Reading a minibinder interface through its mutations

Our target is a bacterial cupin domain-containing protein, with this sequence: MADACAFKWFNQTLCQVNGSVVRLGVFEGEYHWHKHDEDDEFFYVMEGTLYIDLEDRVVELLPGQGFVVPRTVVHRTRAPQRTSVLMVENAGIIPTGN

We start from this minibinder: SNLRVYNLKEMGKAFPDDKILRDMAQALIAAAKILFAQSPDSPEVRRLREEVRKAAEALKKNPNDRKVQENAFKVSLRIVAPLVLEQMRANQ

Predicted starting complex, target first:
């Protein structure tokens, strides 16, 4: 099977309360640049290393570190090695962006 | 204090909306309760459950207090993350 995408992604919703969800993500590779017009996104690294590329800088998250990407901010996530991430976000978020 | 992540501090950005912070804290509290139900009963789990219970109670009493919201978020996150990792390892 040919790999059409450099990004490996697994996502599982652990729970939803009101308008928010807690999700487990397992990332490896580079995601595309995107933004969320209505949704802030909290990332928290449990294992591995996650880079959040912003237009003007790169945010590096080691295990035990987290970061909120505010709505409207263009970003992409990048994980050179398999990285386990806890996420908290709006239930209606579109993962590929809007 | 911040979520013990210096990157939030470097961006100089708090959560942009008290309702969003409260909703995220409530979601993490719910996640903790689900994970506790799946964990073996132990003195450590009982202690963690009590920490979450206290944070949840404080949030019920003062749902719009920013410090209460931040504490509930931090306490529940600190507890949820290790339990998720334990569950992931157990499922291998």
């Amino acid at each position: 099977m040919a790999d059409a995408c450099a990004f490996k992604w697994f996502n599982q919703t652990l729970c939803q309360v009101n308008g928010s969800v807690v999700r487990l993500g397992v990332f490896e590779g580079e995601y595309h640049w995107h933004k969320h017009d209505e949704d802030d996104e909290f990332f928290y690294v449990m294992e591995g290393t996650l880079y959040i590329d912003l237009e003007d800088r790169v945010v590096e998250l080691l295990p035990g570190q987290g970061f909120v990407v505010p709505r409207t901010v263009v970003h992409r996530t990048r994980a050179p090695q398999r990285t386990s991430v806890l996420m908290v976000e709006n239930a209606g978020i579109i993962p590929t962006g809007n | 204090s911040n979520l013990r992540v210096y990157n939030l501090k470097e961006m100089g950005k708090a959560f942009p909306d008290d309702k969003i912070l409260r909703d995220m804290a409530q979601a993490l509290i719910a996640a903790a309760k689900i994970l506790f139900a799946q964990s073996p009963d132990s003195p450590e789990v009982r202690r963690l459950r009590e920490e979450v219970r206290k944070a949840a109670e404080a949030l019920k009493k003062n749902p719009n207090d920013r410090k209460v919201q931040e504490n509930a978020f931090k306490v529940s996150l600190r507890i949820v993350a290790p339990l998720v990792l334990e569950q992931m390892r157990a499922n291998q």

Nothing here has been assayed, so every structure and every effect on binding is a model's prediction.

Our first design makes Y6->S in the binder's opening loop and L77->W in helix 3. This variant should bind the target far less tightly than the starting design, our incumbent. Y6 only grazes target Q65, whereas L77 rests against target F42 and Y44. The variant finds no reliable placement. Tryptophan may be too bulky beside those rings, though we cannot separate the mutations.

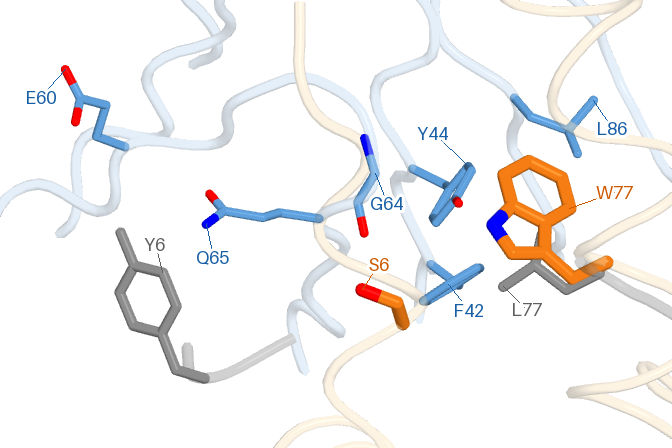
L77->W and Y6->S are overlaid on the earlier pose near target F42, Y44 and Q65, with old side chains gray, new ones orange and target residues blue. The close-ups each come from a single predicted structure, whose polar contacts are dashed; only those that persist from model to model count as bonds in the text.

Next come F15->V in the loop and L85->Y in helix 3. The binding outlook is likely negative, so the incumbent stays. Y85 keeps leucine's contacts with target M46 and E47 and adds a hydrogen bond to E47. But V15 loses the hold that F15 has on target V68, which plausibly outweighs the gains here and elsewhere.

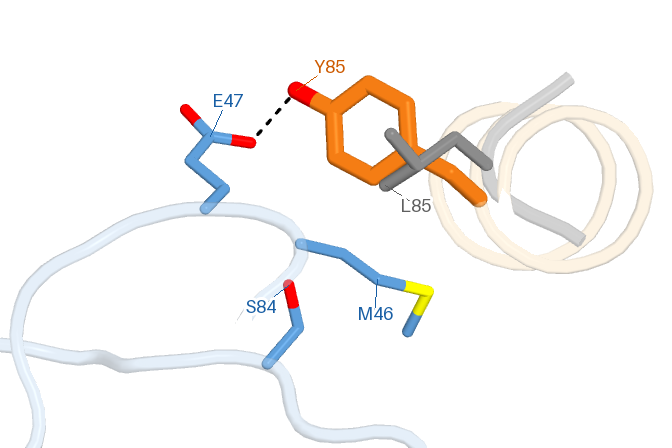
L85->Y is shown beside target M46, E47 and S84.

With M24->E in helix 1 and L77->D in place, the target is predicted to be engaged far worse than by the incumbent. M24 ordinarily covers target V88, and L77 covers target F42 and Y44. No dependable binding mode emerges, probably because burying carboxylates against these side chains strips away their water with little in return.

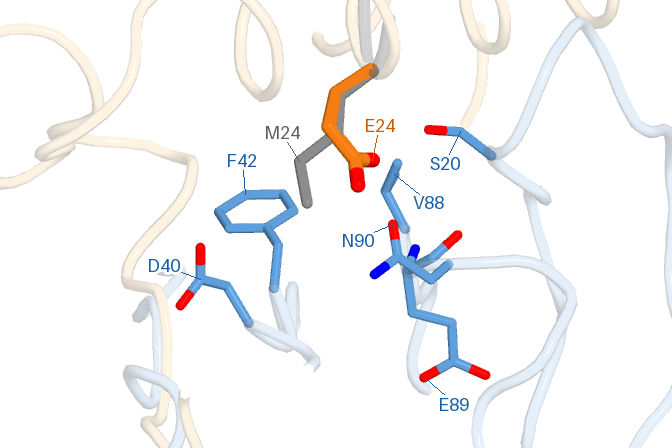
M24->E is overlaid on the earlier pose near target F42, V88 and E89.

Now take L3->M in the loop and A30->G in helix 1. This variant should bind more tightly than the incumbent. L3 has no lasting partner, but M3 nestles against target F67, P70 and V73 and makes a backbone hydrogen bond to target R57. G30, like alanine, merely brushes target C15 and V17. The anchored loop is the likelier explanation, although helix 1 also trades some contacts. We carry both mutations forward.

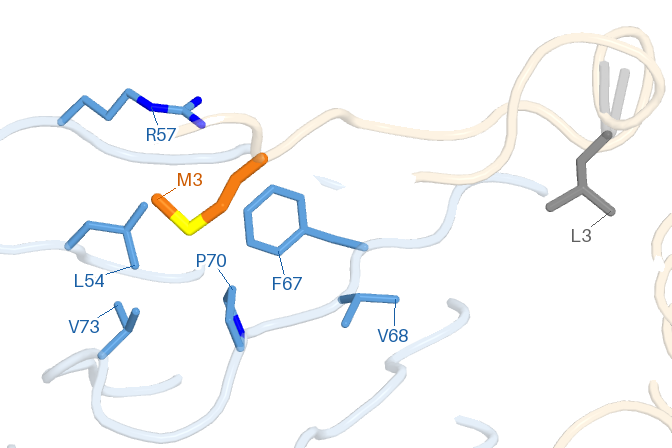
L3->M is shown near target R57, F67, P70 and V73, with the old binder overlaid on the new pose.

For A81->E and L85->V, both in helix 3, the binding outlook is likely negative. E81 keeps alanine's contacts with target Y44 and M46 and hydrogen-bonds to Y44, while the shorter V85 retains target M46 but loses E47. The new bond may not repay the cost of partly burying a charge and thinning the packing.

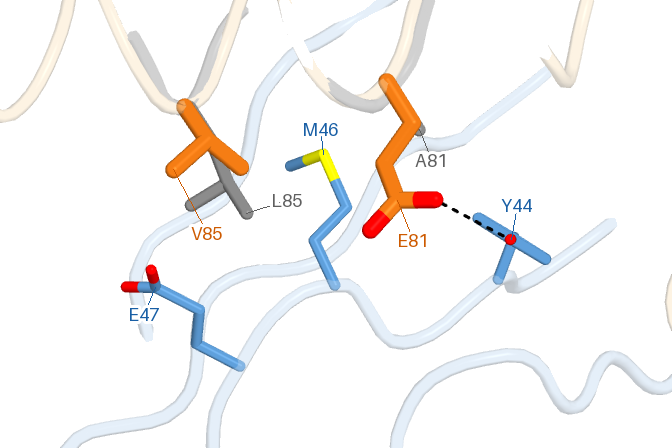
A81->E and L85->V are shown with target Y44, M46 and E47.

With Y6->Q and A81->Y in place, predicted engagement is far worse than the incumbent's. Q6 preserves the backbone pairing with target G66. Y81 still meets target Y44 and M46, even adding a hydrogen bond to the M46 backbone, but binder V80 loses target L86. Perhaps the ring displaces the helix, though the contacts hardly explain so large a drop.

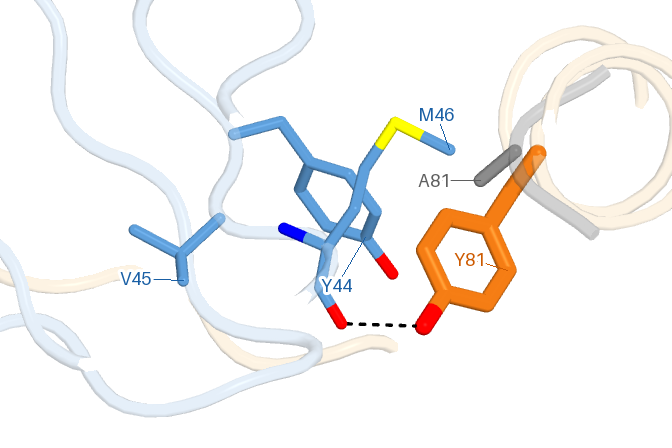
A81->Y is shown beside target Y44, V45 and M46.

The next design pairs L8->F in the loop with L28->I in helix 1. It should bind less tightly than the incumbent. F8 keeps the backbone bond to target G64 and adds packing against F42, Q65 and G66. I28, like leucine, touches target V22 and V88. Binder V84 replaces V80 against target L86, hinting at a shifted fit, but the cause is unclear.

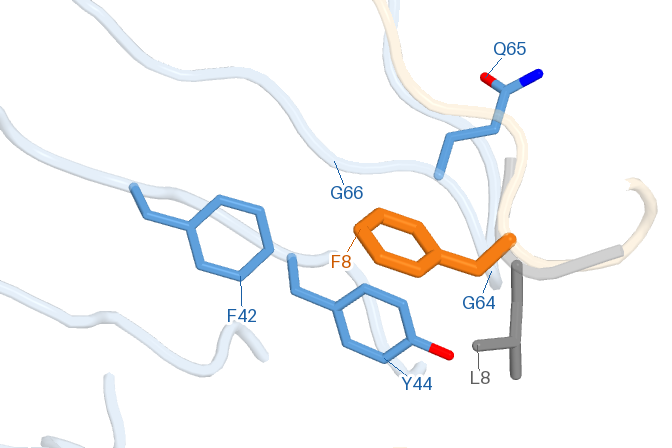
L8->F is shown among target F42, Y44, G64, Q65 and G66.

Consider L28->K together with M88->W in helix 3. The binding outlook is likely to be strongly negative. In the incumbent, L28 lies against target V22 and V88, and binder M88 against target L24 and S84. The variant has no trustworthy placement. A charge facing valines could be responsible, as could an oversized ring.

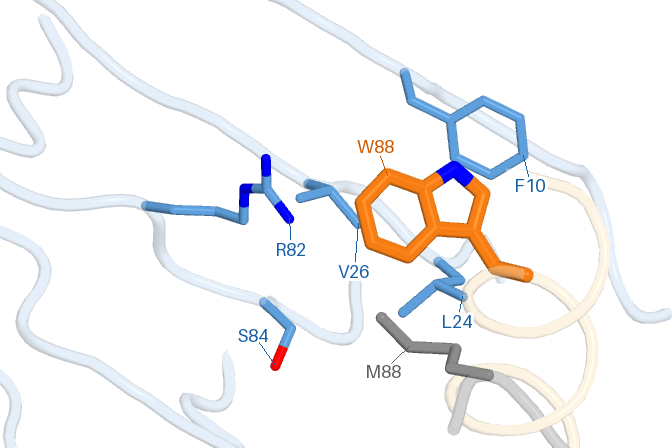
M88->W is shown near target L24, V26 and S84.

With L77->Y and M88->S in place, we expect the target to be engaged far worse than by the incumbent. Again the model cannot settle on a pose. Serine offers little to replace methionine's packing against target L24, and tyrosine may crowd target F42 and Y44. Tryptophan, aspartate and tyrosine all point toward a preference for leucine at binder position 77, though each comes with another mutation.

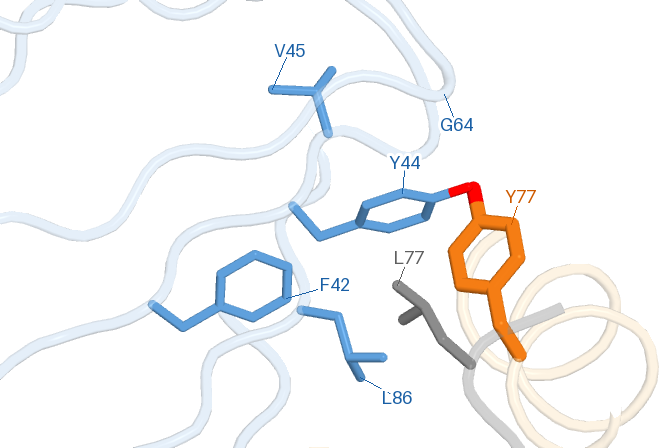
L77->Y is overlaid on the earlier pose near target F42, Y44 and L86.

Now we try L8->T with F73->Y in helix 3. This variant should bind less tightly than the incumbent. T8 keeps the backbone pairing with target G64 and adds hydrogen bonds to Y44 and the G64 backbone. Y73 stays against target F42, while binder M24 loses F42 and M3 loses target V73. The new hydroxyls may cost more to pull out of water than they return.

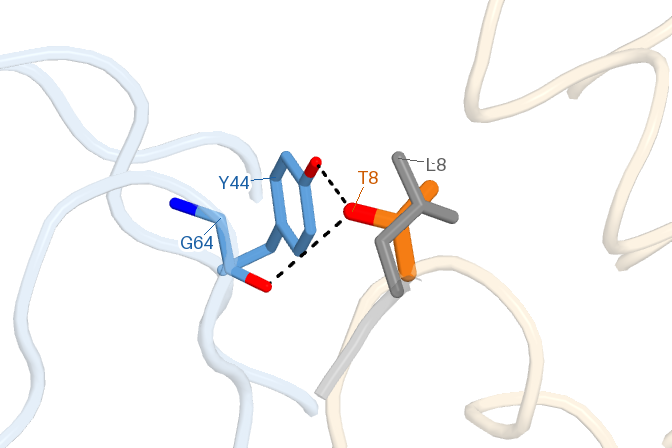
L8->T is shown beside target Y44 and G64.

For L28->M with K74->A in helix 3, the binding outlook is likely positive. M28 keeps target V22 but gives up V88, and neither K74 nor A74 steadily touches the target. Elsewhere, binder M11 gains target G66 and A27 gains target S20, while other contacts lapse. The contacts give no clear reason, though flexible methionine may ease the fit and alanine may steady its helix. This becomes the incumbent.

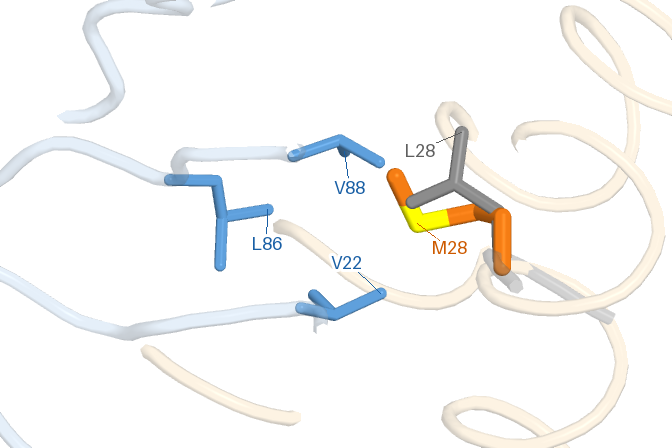
L28->M is shown with target V22, L86 and V88.

With M11->V in the loop and M24->H in place, the target is predicted to be engaged better than by the incumbent. V11 keeps target F42 and Y44 while releasing Q65 and G66, and nearby binder A14 now reaches F42. H24 retains methionine's packing against target V88 and E89 and adds a hydrogen bond to S20. Either a snugger loop or that bond could help, and we keep both mutations.

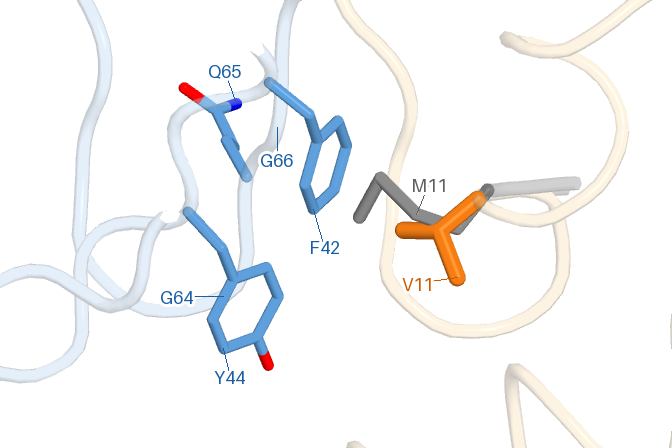
M11->V is shown near target F42, Y44, Q65 and G66.

Next are M3->G and A14->F, both in the loop. This variant should bind less tightly than the incumbent. Without a side chain, G3 only skims target R57 and F67, giving up methionine's hold there. F14 touches target V68 where alanine touches F42, binder L8 loses its backbone bond to target G64, and V11 loses target Y44. The loop appears to loosen along its length.

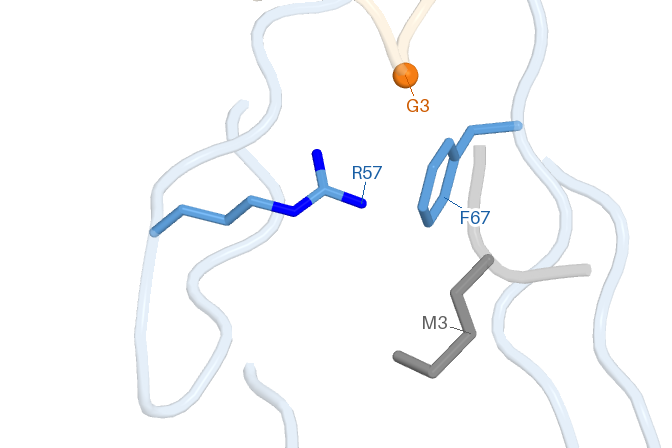
M3->G is shown near target R57 and F67, with the old binder overlaid on the new pose.

For M3->F and H24->M, the binding outlook is likely neutral, so the incumbent stands. F3 spreads across target L54, R57, F67, P70 and V73 but lacks the backbone bond to R57. M24 keeps target V88 and E89 without the bond to S20. Broader packing may offset the lost bonds, or neither mutation may matter much.

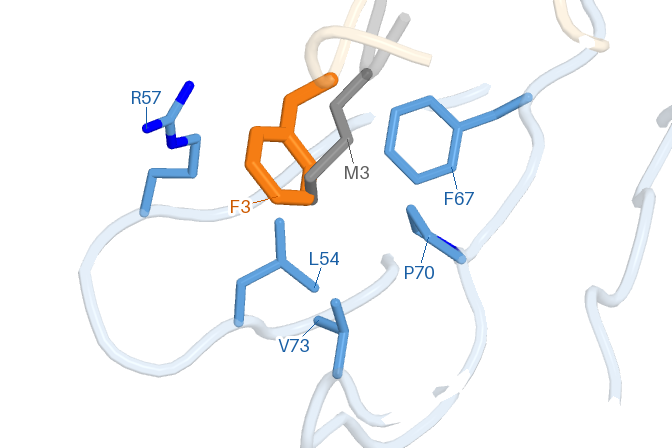
M3->F is shown among target L54, R57, F67, P70 and V73.

With M3->R in the loop and R89->A in helix 3, the target should be engaged about as well as by the incumbent, which we retain. R3 preserves the backbone bond to target R57 and the packing against F67 and P70, presumably through its hydrocarbon stem, despite R57's like charge. Binder A89 forfeits a salt bridge to target E47, suggesting that this bridge is dispensable.

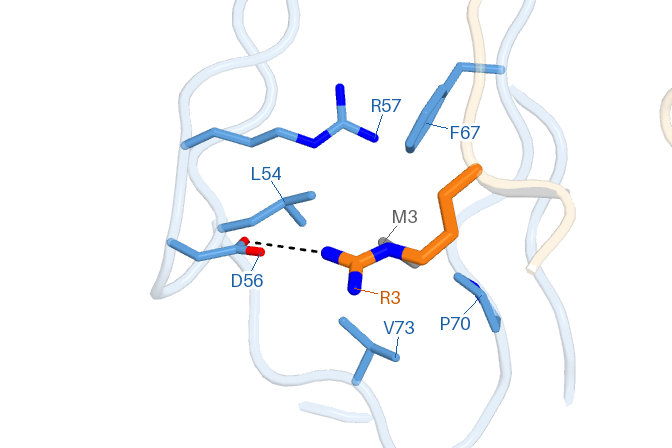
M3->R is shown near target R57, F67 and P70.

Take R4->K in the loop and A31->L in helix 1. This variant should bind about as well as the incumbent. K4, like arginine, scarcely meets target G66 and F67. L31 keeps alanine's contact with target V22 and extends to L14 and C15, yet the extra packing brings no evident net benefit. We adopt neither mutation.

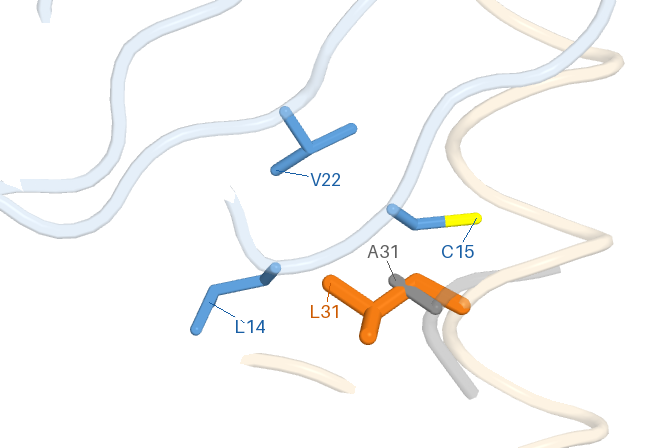
A31->L is shown beside target L14, C15 and V22.

The best design overall therefore carries L3->M, M11->V, M24->H, L28->M, A30->G and K74->A. It is predicted to bind far better than the start, with a confidently modelled interface, and this is its sequence: SNMRVYNLKEVGKAFPDDKILRDHAQAMIGAAKILFAQSPDSPEVRRLREEVRKAAEALKKNPNDRKVQENAFAVSLRIVAPLVLEQMRANQ

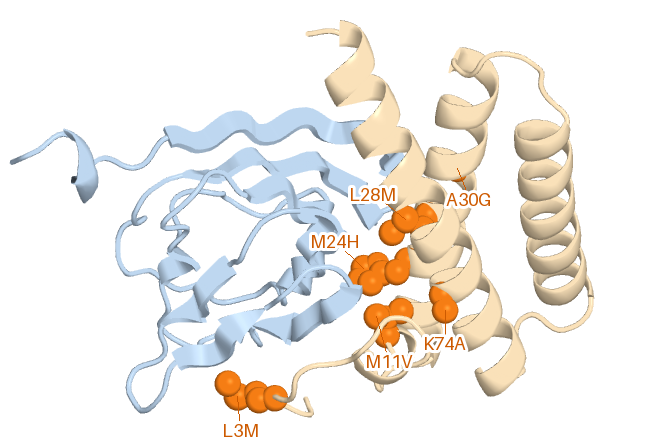
The whole final complex shows the target in pale blue, the binder in pale orange and side chains that differ from the start as orange spheres.

So what does this target want? Since the mutations come in pairs, each preference is an inference. The predictions favor nonpolar side chains covering the target's strands, with binder V11, F15, F73 and L77 gathered around target F42, Y44 and V68. They favor a small A81, with V84, L85 and M88, over target M46 and L24. In helix 1, they favor a flexible M28 against target V22, and histidine or methionine at position 24 against target V88.

In the binder's loop, they favor backbone pairing from Y6 and L8 to target G66 and G64. Position 3 suits a side chain that reaches target F67 and P70, as methionine, phenylalanine and arginine do.

The predictions argue against charges at binder positions 24, 28, 77 and 81, large rings at 77 and 81, replacing L8, and trimming positions 3, 15, 85 or 88. Above all, they favor a nonpolar fit of suitable size over hydrogen bonds gained at its expense.